The target was the anti-sigma factor antagonist from Sphingobacteriaceae.

Target sequence: MIEIYKHENYCVLKIGKSEANLELADSLKNAVSATIEKGHIFIIVDFKQVDYVDSTFLAALVSALKEAMKHKGDIAVARLNKHIEHLFRLVRMDKVLMIFPDLPESFTGSFGRNSGGQS

Starting binder sequence: MKTAREILEEFLREKGGTEEAYEEAMRKYVEEAGGSYPDALIAMGDEPELLAEFFDRVKEELQ

The two are predicted to dock like this:
Amino acid sequence: MIEIYKHENYCVLKIGKSEANLELADSLKNAVSATIEKGHIFIIVDFKQVDYVDSTFLAALVSALKEAMKHKGDIAVARLNKHIEHLFRLVRMDKVLMIFPDLPESFTGSFGRNSGGQS
Amino acid sequence: MKTAREILEEFLREKGGTEEAYEEAMRKYVEEAGGSYPDALIAMGDEPELLAEFFDRVKEELQ
């Protein structure tokens, strides 16, 4: 289950299960698309409750990021445990999205990324 | 020119998922796409099943 709520200038997608796997991959993509459709293009996926992530979910996260960027938005992640953060760095997800230790006060994009910028 | 799928398939076939091989494949894709390294990885998002296999191979080889 993925909870969606607004936080300052971005939306939070909170993963409500301890395993982020294939079962949640479609839910993530749908939640991202729904959030963007409502005009919220900066999104943070909150992993506070997550103990395990598989490669299928990571791939879904990349696909969702691509969707957000097509709409001039961005996706970041927050509150990874140390094992999940290590996995993100191992597969270089840290090169494509920001990793926040806590939900930040604001989020308007990562790394000066400009794919789809003003258009 | 090579697509992200073709680059990933070559990586999985030839190099066995070493960190150096992954970086080499991504560098070539960035040059062909005219984008940055993060943009090349993001482009692979169109092939989620292949990307998941790639992530599994990286995890297996680099543990």

All complexes were modelled, and the binding outcomes drawn from them are predictions rather than measurements.

## Binder positions 38 and 41

The variant with glycine in place of Pro38 and phenylalanine in place of Leu41 was predicted to keep its affinity. Both original residues lay in the binder's third helix, against target Val96. Phe41 additionally reached target Val62, Arg92 and Met93, whereas Gly38 only grazed Lys95 and Val96, so the edits may have offset each other. The starting design remained the incumbent.

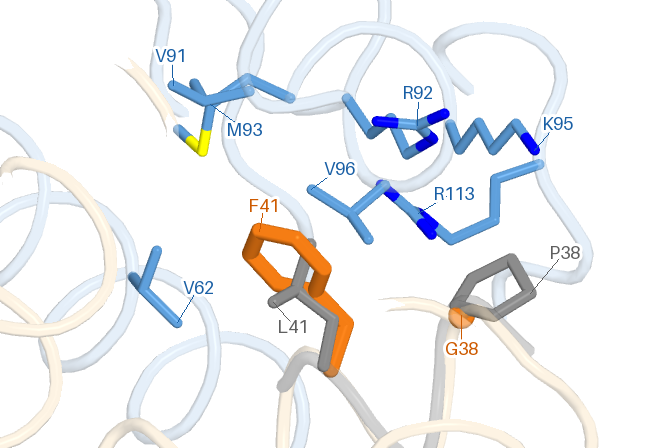
Glycine in place of Pro38 and phenylalanine in place of Leu41 near target Val62, Met93 and Val96, with old side chains gray, new ones orange and target residues blue. Each close-up shows one of several predicted models, with close polar atoms joined by dashes; a bond that most other predictions lack is treated as absent in the text.

## Binder positions 22 and 46

With leucine in place of Tyr22 and glutamate in place of Asp46, predicted binding appeared unaffected. Leu22, in the second helix, largely gave up the tyrosine's packing against target Arg92, which binder Leu41 now touched. Glu46 lost the aspartate's packing against target Lys66 but preserved the salt bridge, suggesting that either acid could serve. Neither edit was kept.

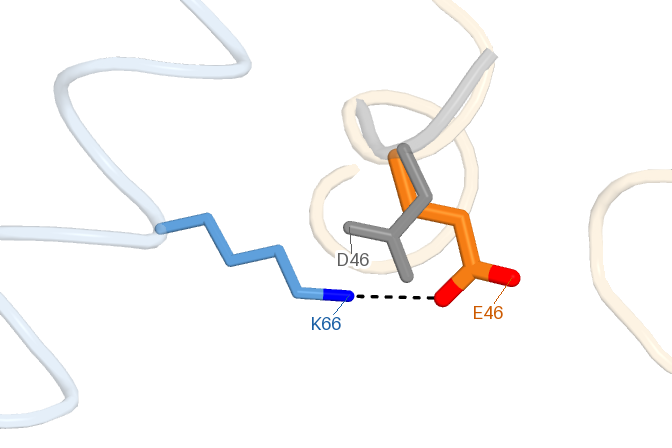
Glutamate in place of Asp46, with target Lys66.

## Binder position 56

The computed call for glutamate in place of Asp56 was no change. This fourth-helix residue still hydrogen-bonded to target Ser55, now through the backbone as well. Binder Tyr22 and Tyr37 also picked up contacts with target Val91 and Arg92, respectively, but these brought no evident benefit, and the incumbent stood.

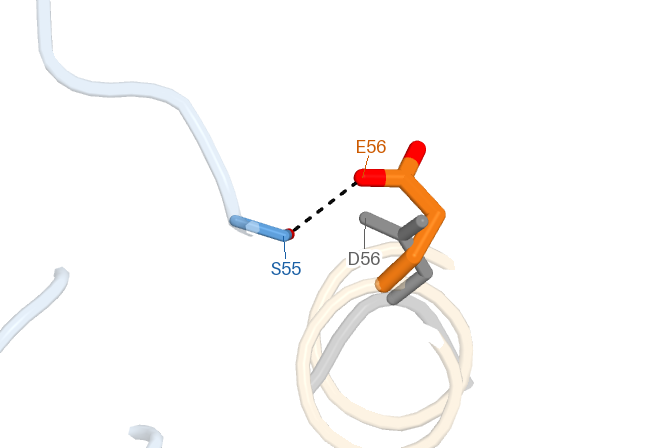
Glutamate in place of Asp56, with target Ser55.

## Binder position 42

The complex bearing tryptophan in place of Ile42 was predicted to be looser than the incumbent's. From the third helix, the isoleucine had nestled against target Leu65, Lys66, Met69 and Val96. The variant could not be placed reliably, but a broad, rigid indole may have been too large for this site. The edit was dropped.

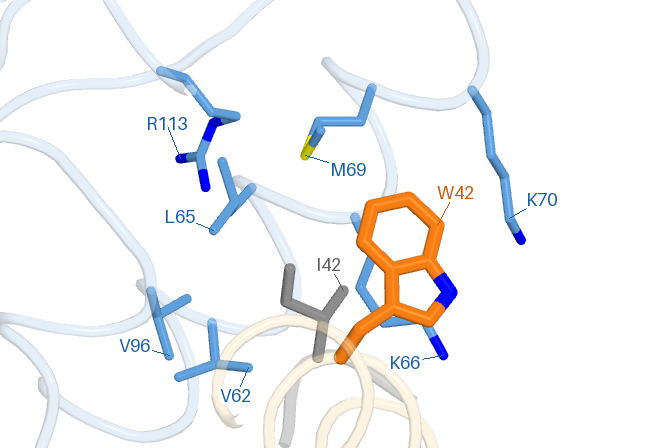
Tryptophan in place of Ile42, with target Leu65, Lys66, Met69 and Val96.

## Binder positions 42 and 52

For leucine in place of Ile42 together with glutamate in place of Ala52, the predicted verdict was unfavorable, and both were discarded. The binding geometry became uncertain. Leucine moved the branch point of the side chain that had faced target Met69 and Val96, while glutamate added length and charge where the fourth helix met target Ser55. Either could have been responsible.

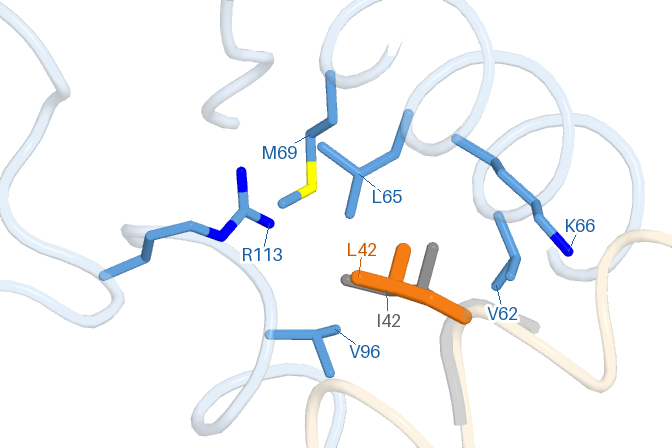
Leucine in place of Ile42, with target Leu65, Met69 and Val96.

## Binder positions 19 and 42

The variant with glutamine in place of Glu19 and glycine in place of Ile42 suffered a large predicted loss of affinity and yielded no dependable structure. Glutamine removed the charge behind the second helix's salt bridge from this position to target Arg92. Glycine removed a hydrophobic side chain and probably weakened the third helix. Their effects could not be separated, and neither was retained.

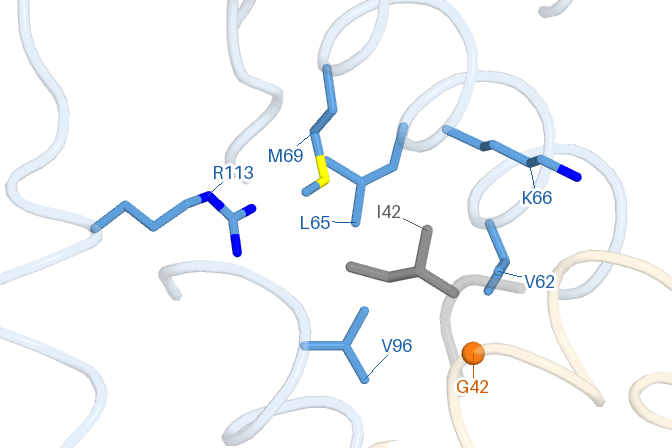
Glycine in place of Ile42, with target Leu65, Met69 and Val96.

## Binder positions 45 and 55

In the presence of glutamine in place of Gly45 and valine in place of Phe55, modelled binding appeared greatly diminished. Gly45, in the third helix, had made a backbone hydrogen bond to target Ser63, and Phe55, in the fourth, had covered target Leu58, Ala59, Val62 and Val91. Crowding at the former site or lost packing at the latter was plausible, but no trustworthy arrangement emerged. The incumbent stood.

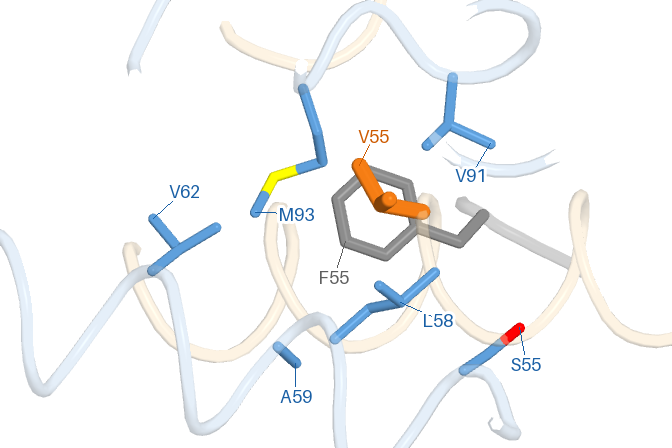
Valine in place of Phe55, superimposed on the incumbent's pose, with target Leu58, Ala59, Val62 and Val91.

## Binder position 52

The prediction for leucine in place of Ala52 was a large loss, and the edit was rejected. The alanine's methyl group had rested against target Ser55. Although the new contacts were unresolved, limited room beside this polar residue would fit both this result and the earlier variant containing Glu52.

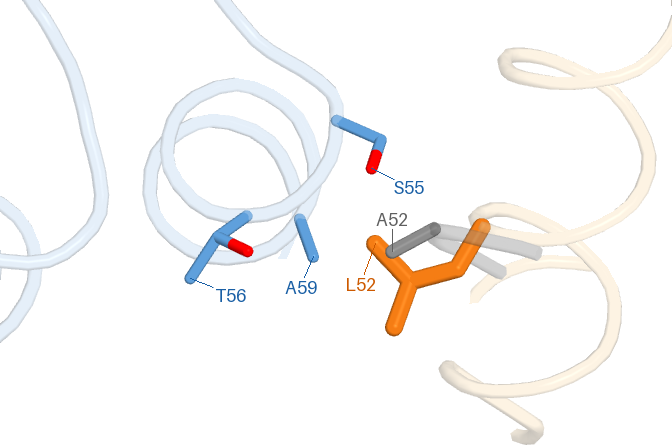
Leucine in place of Ala52, with target Ser55, Thr56 and Ala59.

## Binder position 55

With histidine in place of Phe55, the modelled complex was likely looser than the incumbent's, and its geometry was doubtful. Histidine retained a ring but brought polar nitrogens to the hydrophobic surface of target Leu58, Val62 and Val91. Burying them without hydrogen-bond partners may have been costly. Phe55 stayed.

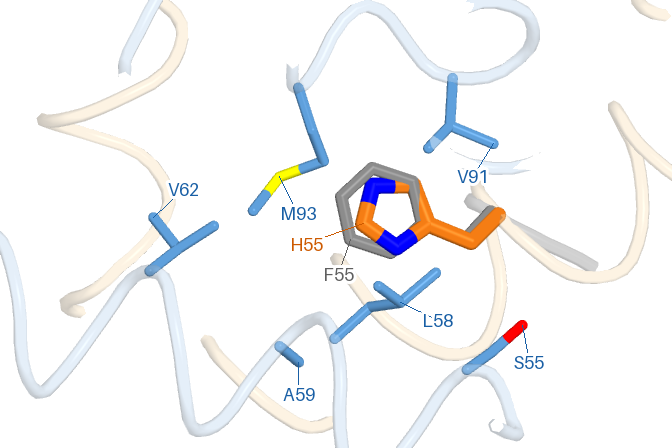
Histidine in place of Phe55, with target Leu58, Val62 and Val91.

## Binder positions 42 and 45

The computed verdict on tyrosine in place of Ile42 and glutamine in place of Gly45 was strongly unfavorable. Both added bulk to the binder face that had lain along the target helix carrying Ser63, Lys66 and Met69. Crowding was a reasonable inference, though without a credible pose it could not be assigned to either. Neither was carried forward.

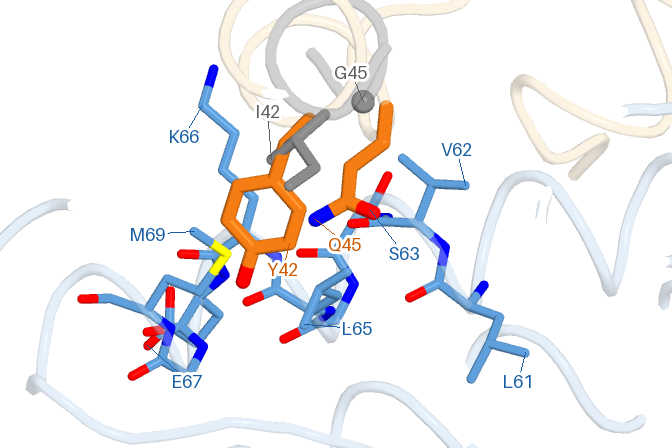
Tyrosine in place of Ile42 and glutamine in place of Gly45, superimposed on the incumbent's pose, with target Ser63, Lys66 and Met69.

## Binder positions 16 and 38

The variant with alanine in place of Gly16 and aspartate in place of Pro38 gained greatly in predicted affinity and became the incumbent. Position 16, in the first helix, had no persistent target contact before or after, though alanine may have steadied that helix. Asp38 exchanged the proline's contact with target Val96 for packing against Lys95, in a basic neighborhood that plausibly suited an acid.

Binder Tyr37 now packed against target Arg92 and hydrogen-bonded to the backbone of Val91. Binder Ala43 gained a backbone hydrogen bond to target Lys66, while Ile42 lost touch with target Leu65. Neither edit could be credited alone.

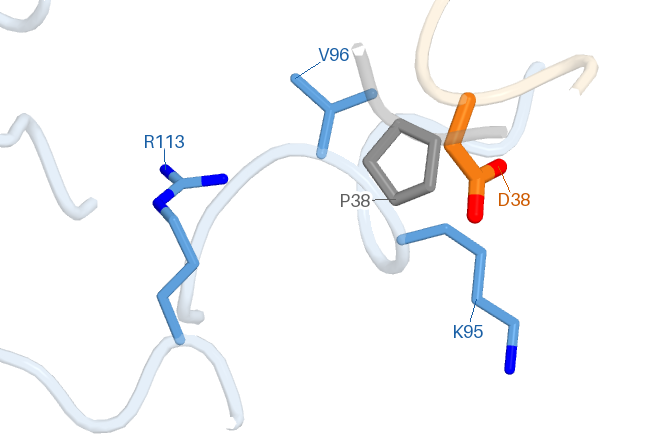
Aspartate in place of Pro38, with target Lys95, Val96 and Arg113.

## Binder position 55 in the new incumbent

With valine in place of Phe55, predicted binding appeared unaffected. Valine touched only target Ser55, abandoning Leu58, Ala59, Val62 and Val91. Binder Lys59 lost its hydrogen bond to target Ser55, while binder Asp38 gained a salt bridge to target Arg92. The contacts did not readily explain this tolerance. It cast suspicion on Gln45 in the earlier pairing with Val55, although the background had since changed. Phe55 was retained.

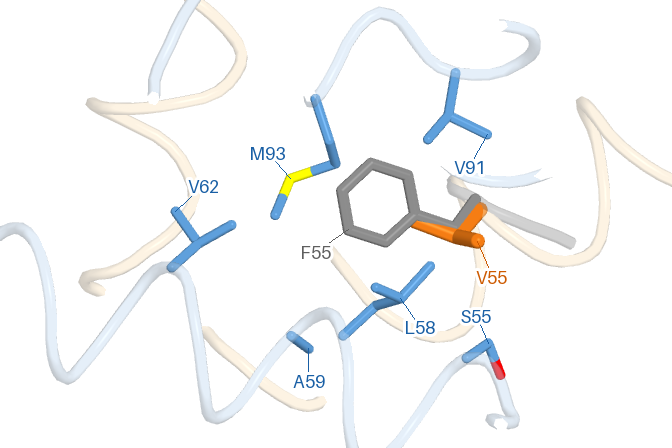
Valine in place of Phe55, with target Ser55, Leu58, Val62 and Val91.

## Binder position 45

The computed call for isoleucine in place of Gly45 was a large loss, so the glycine stayed. No convincing complex was obtained. Having no side chain probably let the binder backbone approach target Ser63 closely enough to hydrogen-bond, an explanation also consistent with both variants containing Gln45.

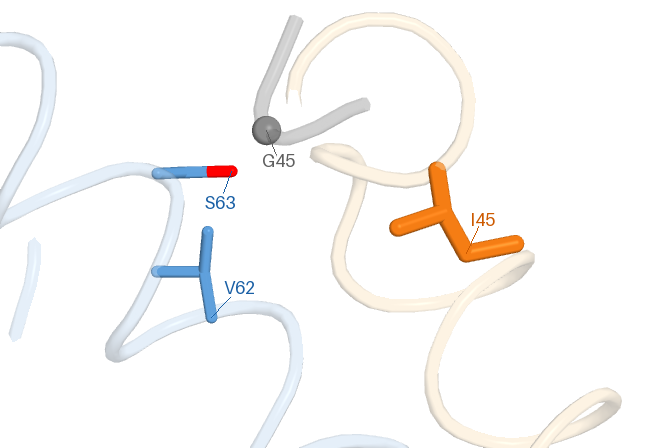
Isoleucine in place of Gly45, superimposed on the incumbent's pose, with target Val62 and Ser63.

## Binder position 42 in the new incumbent

The complex bearing serine in place of Ile42 was expected to be far looser than the incumbent's. Where isoleucine had packed against target Lys66, Met69 and Val96, the small, polar serine merely brushed Val62 and Lys66. Together with the tryptophan result, this suggested a need for a hydrophobic side chain of intermediate size. The edit was dropped.

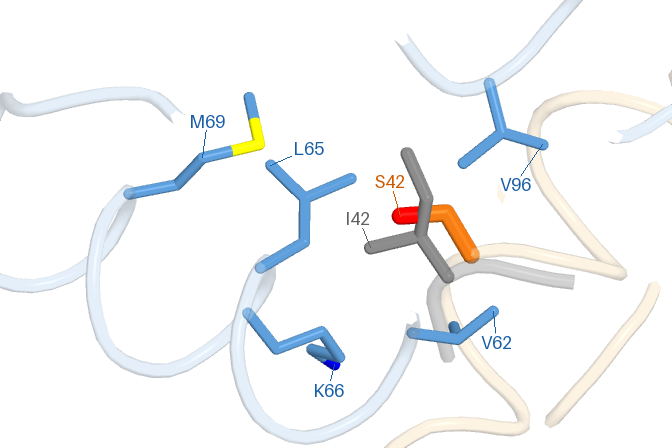
Serine in place of Ile42, with target Val62, Lys66, Met69 and Val96.

## Binder position 4

For leucine in place of Ala4, the predicted verdict was favorable, and this variant became the incumbent. The first-helix alanine had made no lasting target contact, but leucine reached target Arg92, presumably along its aliphatic stem. Binder Asp38 meanwhile traded packing against target Lys95 for a salt bridge to Arg92. That bridge had also appeared with Val55 without benefit, so the added packing seemed the likelier contributor.

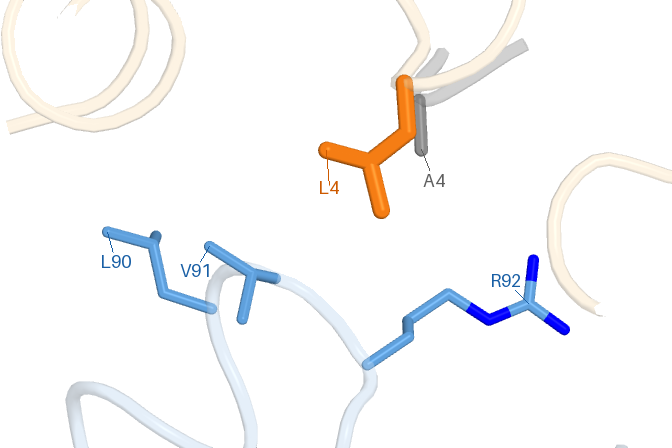
Leucine in place of Ala4, with target Leu90, Val91 and Arg92.

## Binder positions 48 and 55

The variant with tyrosine in place of Pro48 and tryptophan in place of Phe55 lost much of its predicted affinity and had no reliable placement. Pro48 had rested on target Ala59, beside the hydrophobic patch covered by Phe55. Either larger side chain might have pushed the fourth helix away from the target. Neither was kept.

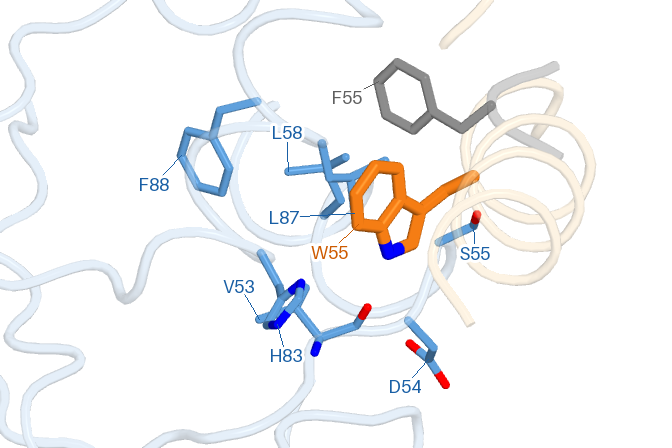
Tryptophan in place of Phe55, superimposed on the incumbent's pose, with target Leu58, Leu87 and Phe88.

## What the predictions favored

The best design carried leucine in place of Ala4, alanine in place of Gly16 and aspartate in place of Pro38. Its interface was confidently modelled, and its predicted binding far exceeded that of the starting design.

Final binder sequence: MKTLREILEEFLREKAGTEEAYEEAMRKYVEEAGGSYDDALIAMGDEPELLAEFFDRVKEELQ

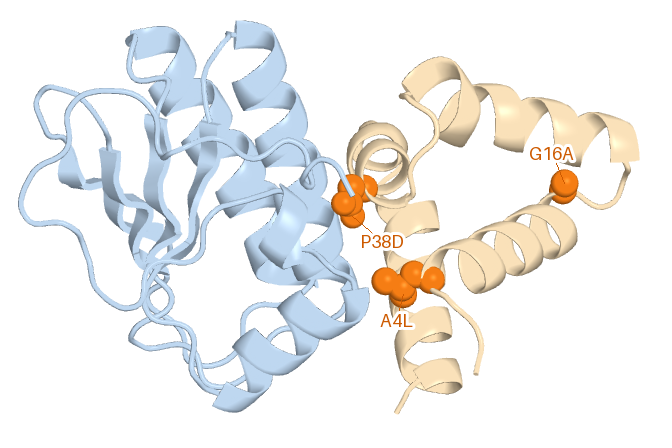
The final complex, with the target pale blue, the binder pale orange and side chains that differ from the start shown as orange spheres.

The predictions favored a binder whose third and fourth helices fitted closely against the target. They favored isoleucine at binder position 42 against target Lys66, Met69 and Val96, glycine at 45 beside target Ser63, and alanine at 52 beside target Ser55. Position 55 accepted phenylalanine or, in the improved background, valine. Binder Leu41, Leu51, Val58 and Leu62 supplied further hydrophobic packing.

Around this core, the favored design surrounded target Arg92 with Leu4, Tyr37 and the acidic Asp38. Either acid appeared acceptable at binder position 46, facing target Lys66, and at 56, facing target Ser55. The predictions argued against added bulk at binder positions 45 and 52, a polar ring at 55, and either a very large or a small, polar side chain at 42.